Designing a minibinder against a Rhizobium RelE/ParE family toxin

The target is a RelE/ParE family toxin from a type II toxin-antitoxin system in an unclassified Rhizobium. The binding site spans a helix, a strand and neighbouring loops, mixing hydrophobic side chains with charged and polar ones.

Target sequence: MNVSFTPQATADLSEIHSYIREFDPSAADRILSRIRQVIEIFENFPLLGREGSINGTREFAISGLPYTIVYRIISAVDLDILTIVHQRKLYPPQQD

The starting design, a 91-residue minibinder: MSYLFSPRNRRIFRRVLKKILKAAKKQGASPSYIRKVEILLDFADDNLETEEEFENLVRAVQQLAQDLGWKDDEDLPDEFADLIREAIKNQ

Here is the predicted structure of the unmutated complex.
Amino acid sequence: MNVSFTPQATADLSEIHSYIREFDPSAADRILSRIRQVIEIFENFPLLGREGSINGTREFAISGLPYTIVYRIISAVDLDILTIVHQRKLYPPQQD
Amino acid sequence: MSYLFSPRNRRIFRRVLKKILKAAKKQGASPSYIRKVEILLDFADDNLETEEEFENLVRAVQQLAQDLGWKDDEDLPDEFADLIREAIKNQ
Repeated sequence: MNVSFTPQATADLSEIHSYIREFDPSAADRILSRIRQVIEIFENFPLLGREGSINGTREFAISGLPYTIVYRIISAVDLDILTIVHQRKLYPPQQD
Repeated sequence: MSYLFSPRNRRIFRRVLKKILKAAKKQGASPSYIRKVEILLDFADDNLETEEEFENLVRAVQQLAQDLGWKDDEDLPDEFADLIREAIKNQ
């Protein structure tokens, strides 16, 4: 599965990085790396997320972070990351 | 147990995925492979909430085990056969 980012998703990542950097610059880099690493799962397991609230989308909540990846399967080989949204369930991210 | 997302089933996923993770590190699997196993460990604990997610997680674990060269039921705990059976029944 080929994974691509929409302009909105790219902007969302930049906004997340800038927001976290104000509190903890080293955490900002680690969290973005974590988000990107989680997105790699869709290369192999595009159906792992659940059906999204918007028709035709899927959602994957990132464990330990207050972020959900919203994505869409475009074809048998193409998948778009549409946006990365804040859940507002826990802030800051949940810890063990 | 009839619930796909039971504590028992989550423990089975965790045990199997930890066994895969240990074997993958010993075999020198790529960092990307290791990350995917770790993400599925988190998924089993935190994200598993629907029948579709359960079925997809079972398939993902089977694929990861196959990628390690695990050839038969000897390498997977007998408990995982219960999860495969449950995944089939819900289709």

The target's helix presents Q37, E40, I41 and N44, the loop after it offers F45, L47, L48 and R50, and the strand carries R58, F60 and A61, with S63 just beyond. The binder meets this surface with helix 2, helix 3 and the loop between them. Each mutant is built on, and compared with, the best design so far, called the working design. All structures and all effects on binding here are computed, not measured.

How would you describe the impact of E53Q on binding?

Prediction: Positive, most likely. In the binder's helix 3, E53 forms a salt bridge with target R50. Glutamine gives up that charge pairing, but still rests against R50 and adds a hydrogen bond to the backbone of target L48. An amide can donate a hydrogen bond where a carboxylate cannot, which plausibly explains the gain, even though binder L40 loses touch with L48. E53Q joins the working design.

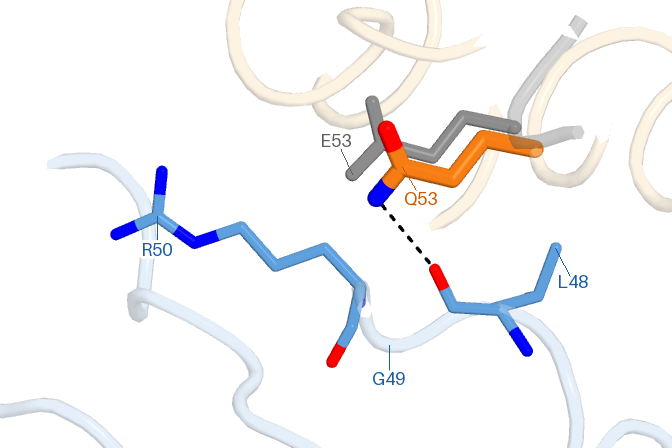
E53Q beside target L48, G49 and R50, with the old side chain in gray, the new one in orange and the target's residues in blue. Only one of the repeated predictions is pictured each time, with dashes for its possible hydrogen bonds; only those that persist from model to model count as bonds in the text.

Would R35Y/K36E strengthen how the binder grips the target?

Prediction: No, it weakens the grip. Both positions lie in helix 2. Tyrosine keeps the arginine's contact with target Q37 but loses its salt bridge to E40. Glutamate keeps the lysine's hydrogen bond to target N44 but gives up contact with E40 and I41 and a salt bridge to E43. Binder Q63 also leaves target F45. Removing positive charge beside an acidic patch may be the cost, though neither mutation can be blamed alone.

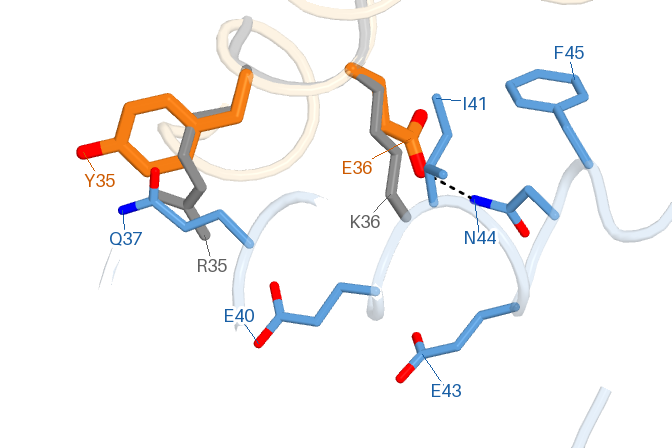
R35Y/K36E with target Q37, E40, I41, E43 and N44.

How would Y3D change the binder's engagement with the target?

Prediction: It leaves engagement about unchanged. Position 3 is in a loop near the binder's N-terminus, where neither tyrosine nor aspartate makes lasting contact with the target. That probably explains why such a different side chain matters so little. The working design keeps Y3.

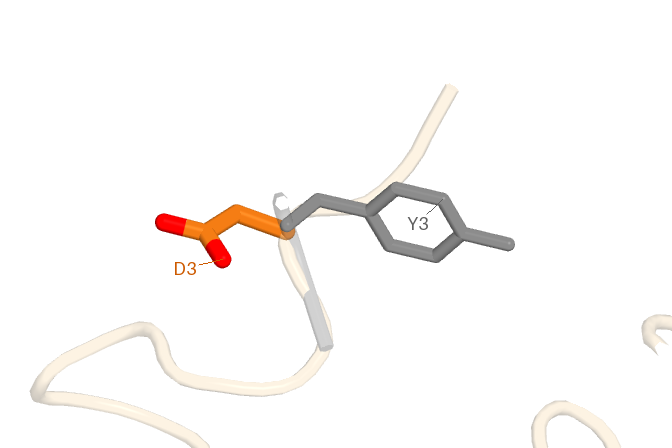
Y3D, with no target residue near enough to be drawn.

Is the N47Q mutant a gain or a loss for binding, in your view?

Prediction: Seemingly a loss. From the loop between helices 2 and 3, binder N47 hydrogen-bonds to the backbone of target A61. Glutamine touches A61 but does not make the bond here. Its extra methylene may put the same amide group in a less useful place, and N47 stays.

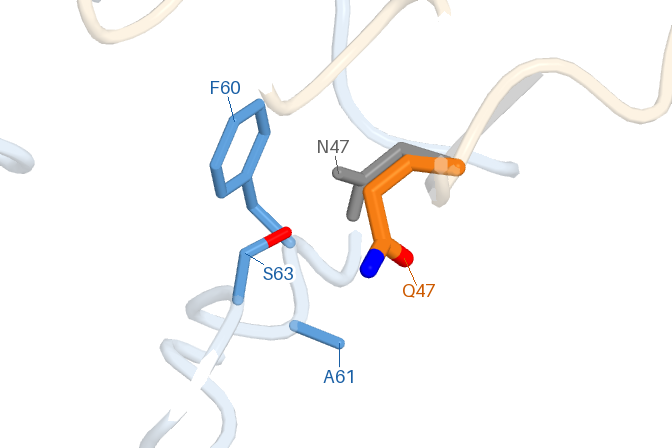
N47Q next to target F60, A61 and S63.

Does Q53Y leave the binder holding the target better or worse than the working design?

Prediction: Much worse. Tyrosine lies against target L48, G49 and R50 and hydrogen-bonds to the R50 backbone, while binder L40 gains contact with target F45. However, the glutamine's bond to the L48 backbone is gone. The new contacts apparently cannot make up for it, or the ring is an awkward fit against this loop.

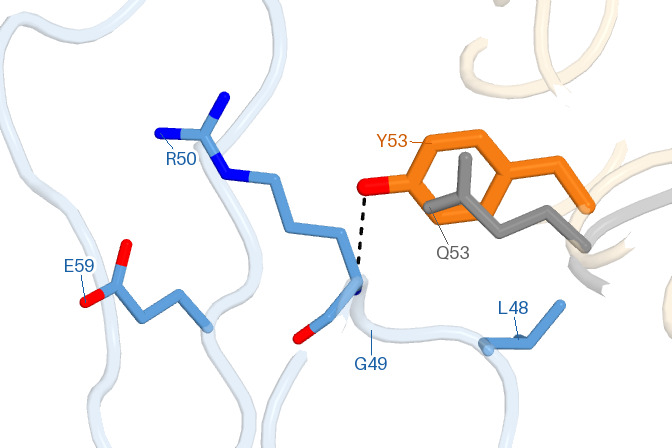
Q53Y with target L48, G49, R50 and E59.

I'm curious: does E49N leave the target bound more firmly?

Prediction: No, less firmly. Binder E49, in the connecting loop, makes a salt bridge with target R50. Asparagine is shorter and neutral, and finds no stable partner on the target. With position 53 already uncharged, this remaining charge pair with R50 appears worth keeping.

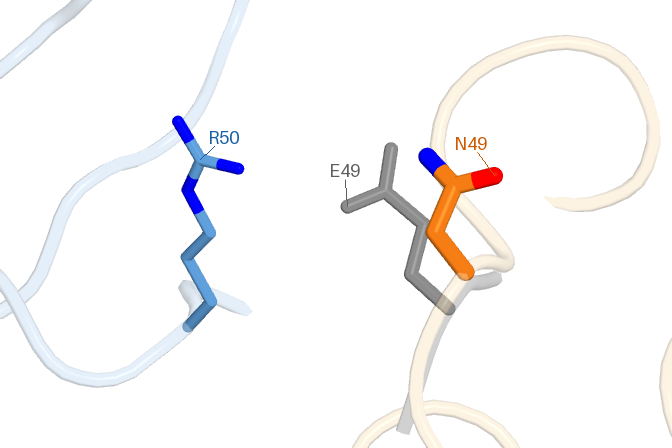
E49N and target R50.

What impact would you expect Q53R to have on binding?

Prediction: Strongly negative, most likely. The mutant cannot be placed reliably on the target, so there are no new contacts to compare with the glutamine's bond to the target L48 backbone. A long, positive side chain next to target R50 could be repelled, but that is only an inference from chemistry. Q53 stays.

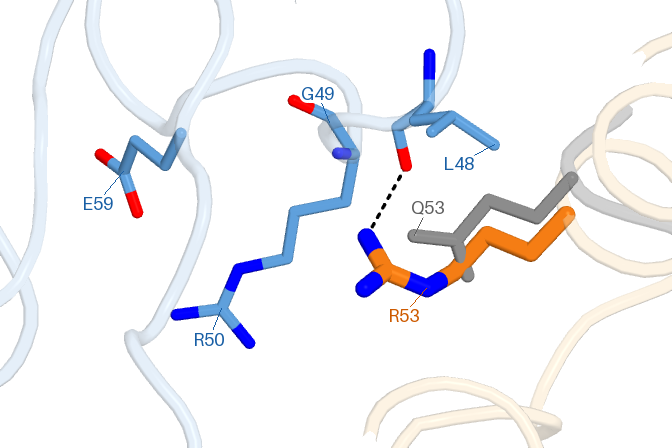
Q53R with target L48, G49, R50 and E59.

Would N56H/E79K tighten the binder's grip?

Prediction: No, it weakens the grip greatly. In helix 3, binder N56 touches target L47 and hydrogen-bonds to its backbone, whereas histidine only touches it. Position 79, in helix 4, has no lasting target contact before or after. Elsewhere, binder I39 and N47 gain contacts, but binder R35 and K36 lose their salt bridges to target E40 and E43. The lost polar interactions are a plausible cause, although an indirect effect of E79K cannot be excluded.

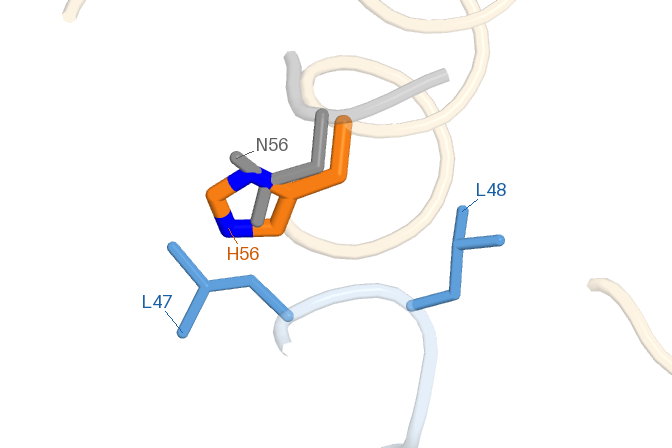
N56H beside target L47 and L48.

How would S32N/Q63F alter engagement with the target?

Prediction: It weakens engagement sharply. In the working design, S32 of helix 2 only grazes target E40, and Q63 of helix 3 leans on target F45. Pairing a phenylalanine with F45 sounds reasonable, but the mutant yields no trustworthy bound arrangement. The contacts therefore cannot explain the drop or assign it to either mutation.

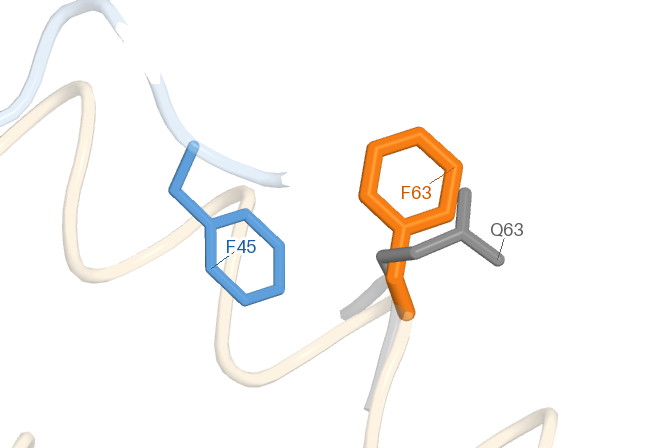
Q63F and target F45.

Would you call K36E/F43A a gain or a loss for binding?

Prediction: Seemingly a gain. Both mutations are in helix 2. Glutamate at 36 keeps the contact with target I41 and the hydrogen bond to N44, while losing the lysine's interactions with target E40 and E43. Alanine at 43 still touches target F60 but no longer reaches L48. Meanwhile, binder I39 and N47 gain contact with F60, and binder L40 regains L48.

Removing the bulky ring may let its neighbours settle against this hydrophobic patch. K36E was also part of an earlier mutant that fared worse, but neither mutation is tested alone, so the credit belongs to the pair. The working design now carries K36E/F43A/E53Q.

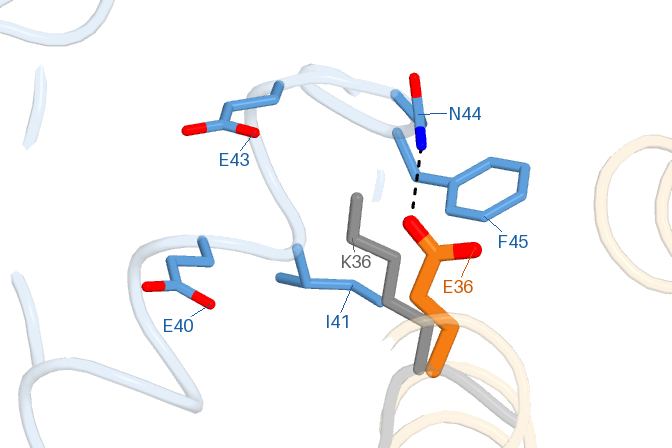
K36E with target E40, I41, E43, N44 and F45.

Does D42G/N47Q bind the target better or worse than this new working design?

Prediction: Much worse. Binder D42, in helix 2, rests against target S63, which glycine hardly reaches. Glutamine at 47 keeps the bond to the target A61 backbone this time, along with the F60 contact, but loses its packing against A61. Binder A43 also parts from F60. Glycine tends to destabilize helices, which may add to the penalty predicted earlier for N47Q alone.

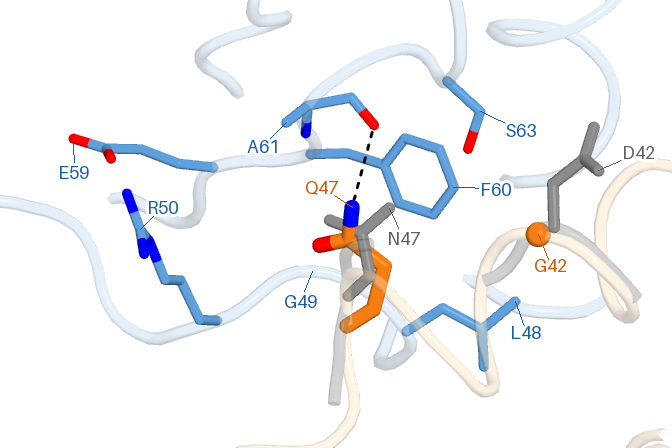
D42G/N47Q with target residues including F60, A61 and S63.

Does E36K/N56H hold the target more firmly than the working design does?

Prediction: No, far less firmly. Lysine at 36 meets target I41 and N44 just as glutamate does. Histidine at 56 keeps the bond to the target L47 backbone and also reaches F45 and L48. Binder N47 loses its packing against target A61 and binder Q63 leaves F45, although binder E52 escapes the like charge of target E51. The larger ring may disturb the surrounding fit, but the contacts do not clearly explain so large a drop.

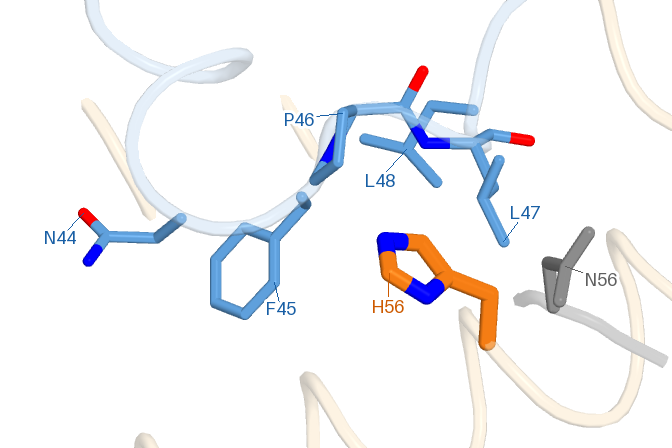
N56H with target N44, F45, P46, L47 and L48.

How would you describe the effect of Q63V on binding?

Prediction: Negative, most likely. Glutamine and valine both touch target F45 from helix 3, so the contacts offer no explanation. Valine is shorter and branches close to the backbone, which may suit the helix less well or cover the ring less fully. Q63 stays.

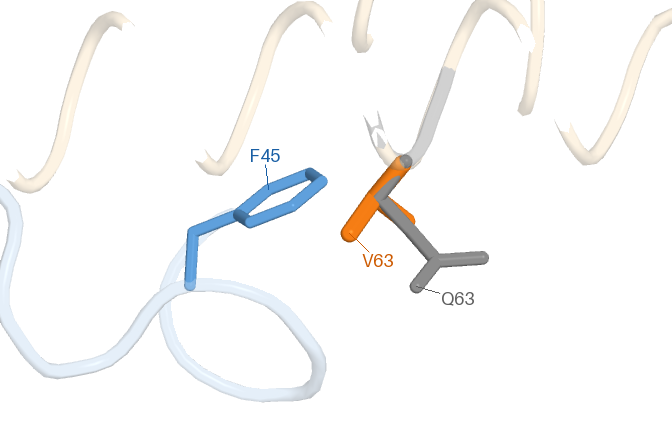
Q63V and target F45.

Would A43V/N56H give the binder a stronger grip?

Prediction: No, a far weaker one. In the working design, A43 meets target F60 and N56 bonds to the backbone of target L47. The mutant has no dependable placement, so the fate of those contacts is unknown. Both mutations add bulk at the interface, making crowding one possible cause.

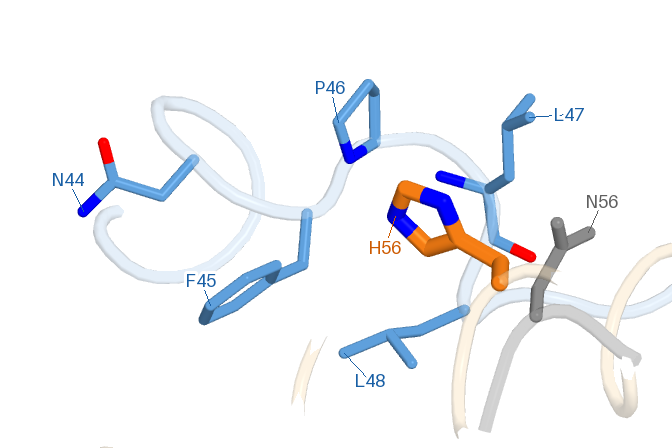
N56H near the target stretch from N44 to L48.

How would R35Q/N47R change the way the binder engages the target?

Prediction: It weakens engagement greatly. The modelled complex is too uncertain to read contacts from. On chemical grounds, glutamine at 35 cannot keep the salt bridge to target E40, and arginine at 47 puts a long, charged chain where a compact amide meets target F60 and A61. Either could contribute.

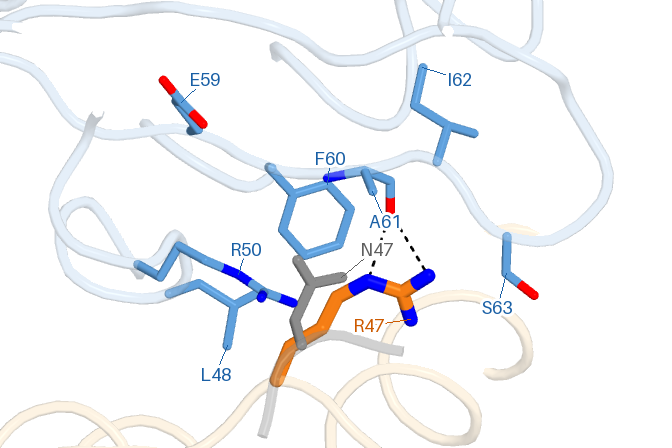
N47R with target residues including R50, F60, A61 and S63.

In your view, is D46E/E49N a gain or a loss?

Prediction: Seemingly a loss. At the end of helix 2, binder D46 hydrogen-bonds to target S63, while the longer glutamate only touches it. Asparagine at 49 again forfeits the salt bridge to target R50, and binder I39 loses contact with target F60. E49N was unfavorable by itself earlier, so how much D46E adds is unclear.

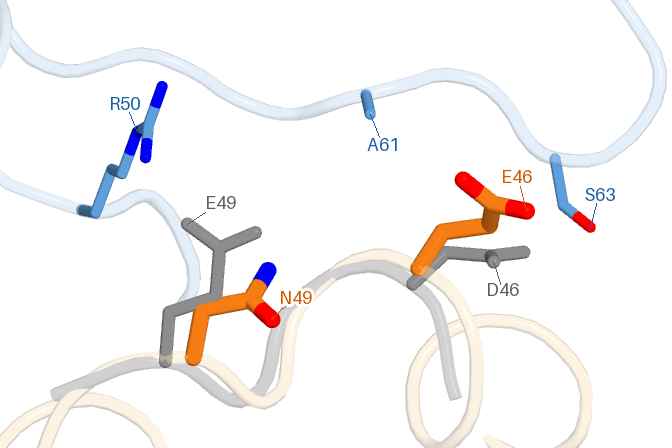
D46E/E49N with target R50, A61 and S63.

Does N47Q/N56Q leave binding better or worse than in the working design?

Prediction: Much worse. Each side chain grows by a methylene, yet the hydrogen bonds to the backbones of target A61 and L47 survive. Binder Q47 loses its packing against A61, while Q56 spreads onto target F45 and L48. Binder I39 and Q53 also gain contacts, but binder L40 loses target I41. The contacts do not account well for a drop this large, though keeping the same bonds with longer side chains may shift the binder out of its best fit.

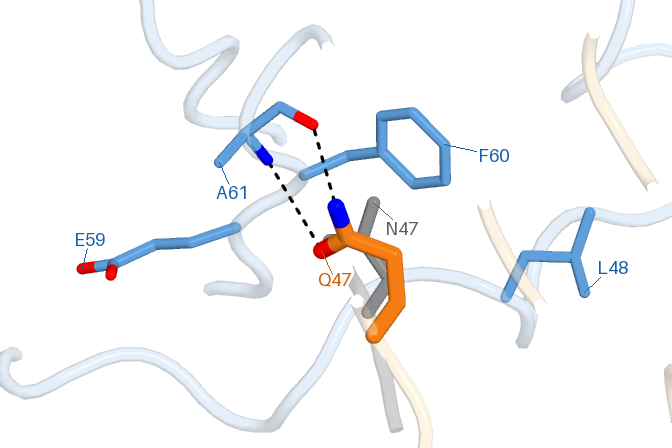
N47Q beside target L48, E59, F60 and A61.

I'm curious: would E36I leave the target more firmly bound?

Prediction: No, far less firmly. Binder E36 touches target I41 and hydrogen-bonds to N44. Isoleucine loses both interactions and meets target F45 instead. Lysine and glutamate both make the N44 bond despite their opposite charges, which suggests that this position benefits from a long side chain with a polar tip.

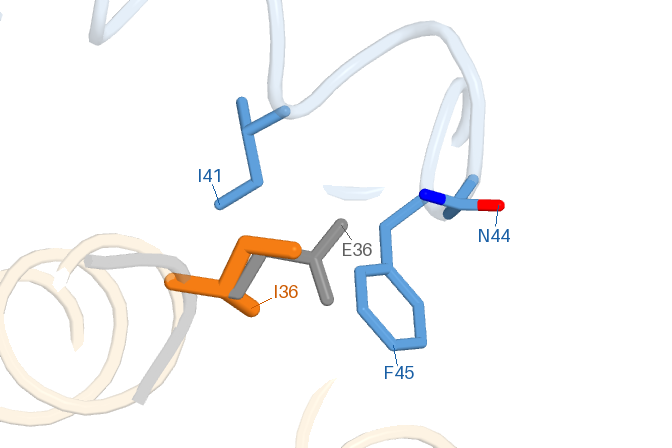
E36I with target I41, N44 and F45.

What would be the impact of E36K/N56Q on binding?

Prediction: Strongly negative, most likely. Lysine preserves the interactions with target I41 and N44, and glutamine keeps the bond to the target L47 backbone while reaching F45 and L48. Binder I39 trades target F60 for Q37 and binder Q53 gains target L48, but binder L40 loses both I41 and L48. A larger residue at 56 may loosen the hydrophobic packing of helix 2, although its effect cannot be separated from that of E36K.

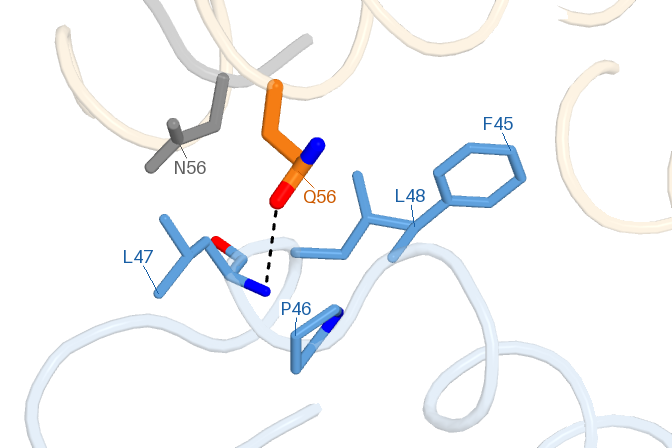
N56Q with target F45, P46, L47 and L48.

The best design overall is K36E/F43A/E53Q. It is predicted to bind far better than the starting design, and its interface is modelled with confidence.

Final sequence: MSYLFSPRNRRIFRRVLKKILKAAKKQGASPSYIREVEILLDAADDNLETEEQFENLVRAVQQLAQDLGWKDDEDLPDEFADLIREAIKNQ

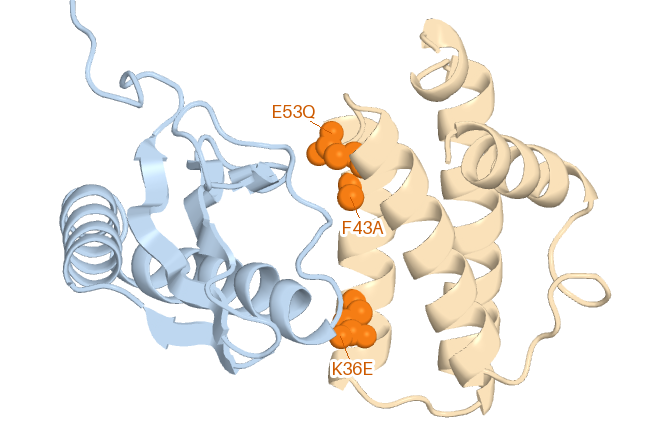
The whole final complex, with the target in pale blue, the binder in pale orange and the side chains that differ from the start as orange spheres.

So what does this target want from a binder? The predictions favor a hydrophobic centre in which binder I39, L40 and A43 cover target V38, I41, F45, L48 and F60, while binder A60, Q63 and L64 gather around F45. They favor alanine at 43 together with glutamate at 36, whose polar tip reaches target N44.

Around that centre, they favor amides that hydrogen-bond to the target's backbone: asparagine at 47 for target A61, glutamine at 53 for target L48 and asparagine at 56 for target L47. The case for 56 is less direct, since every mutant that enlarges it fares far worse but also carries another mutation. Glutamate at 49 is favored as a partner for target R50. The best design also retains R35 against target E40 and D46 against target S63, though neither is tested alone.

The predictions argue against tyrosine or arginine at 53, a longer side chain at 47, isoleucine at 36, valine at 63 and losing the charge at 49. On this surface, they favor a polar group of suitable reach over a bigger side chain that simply touches more of the target.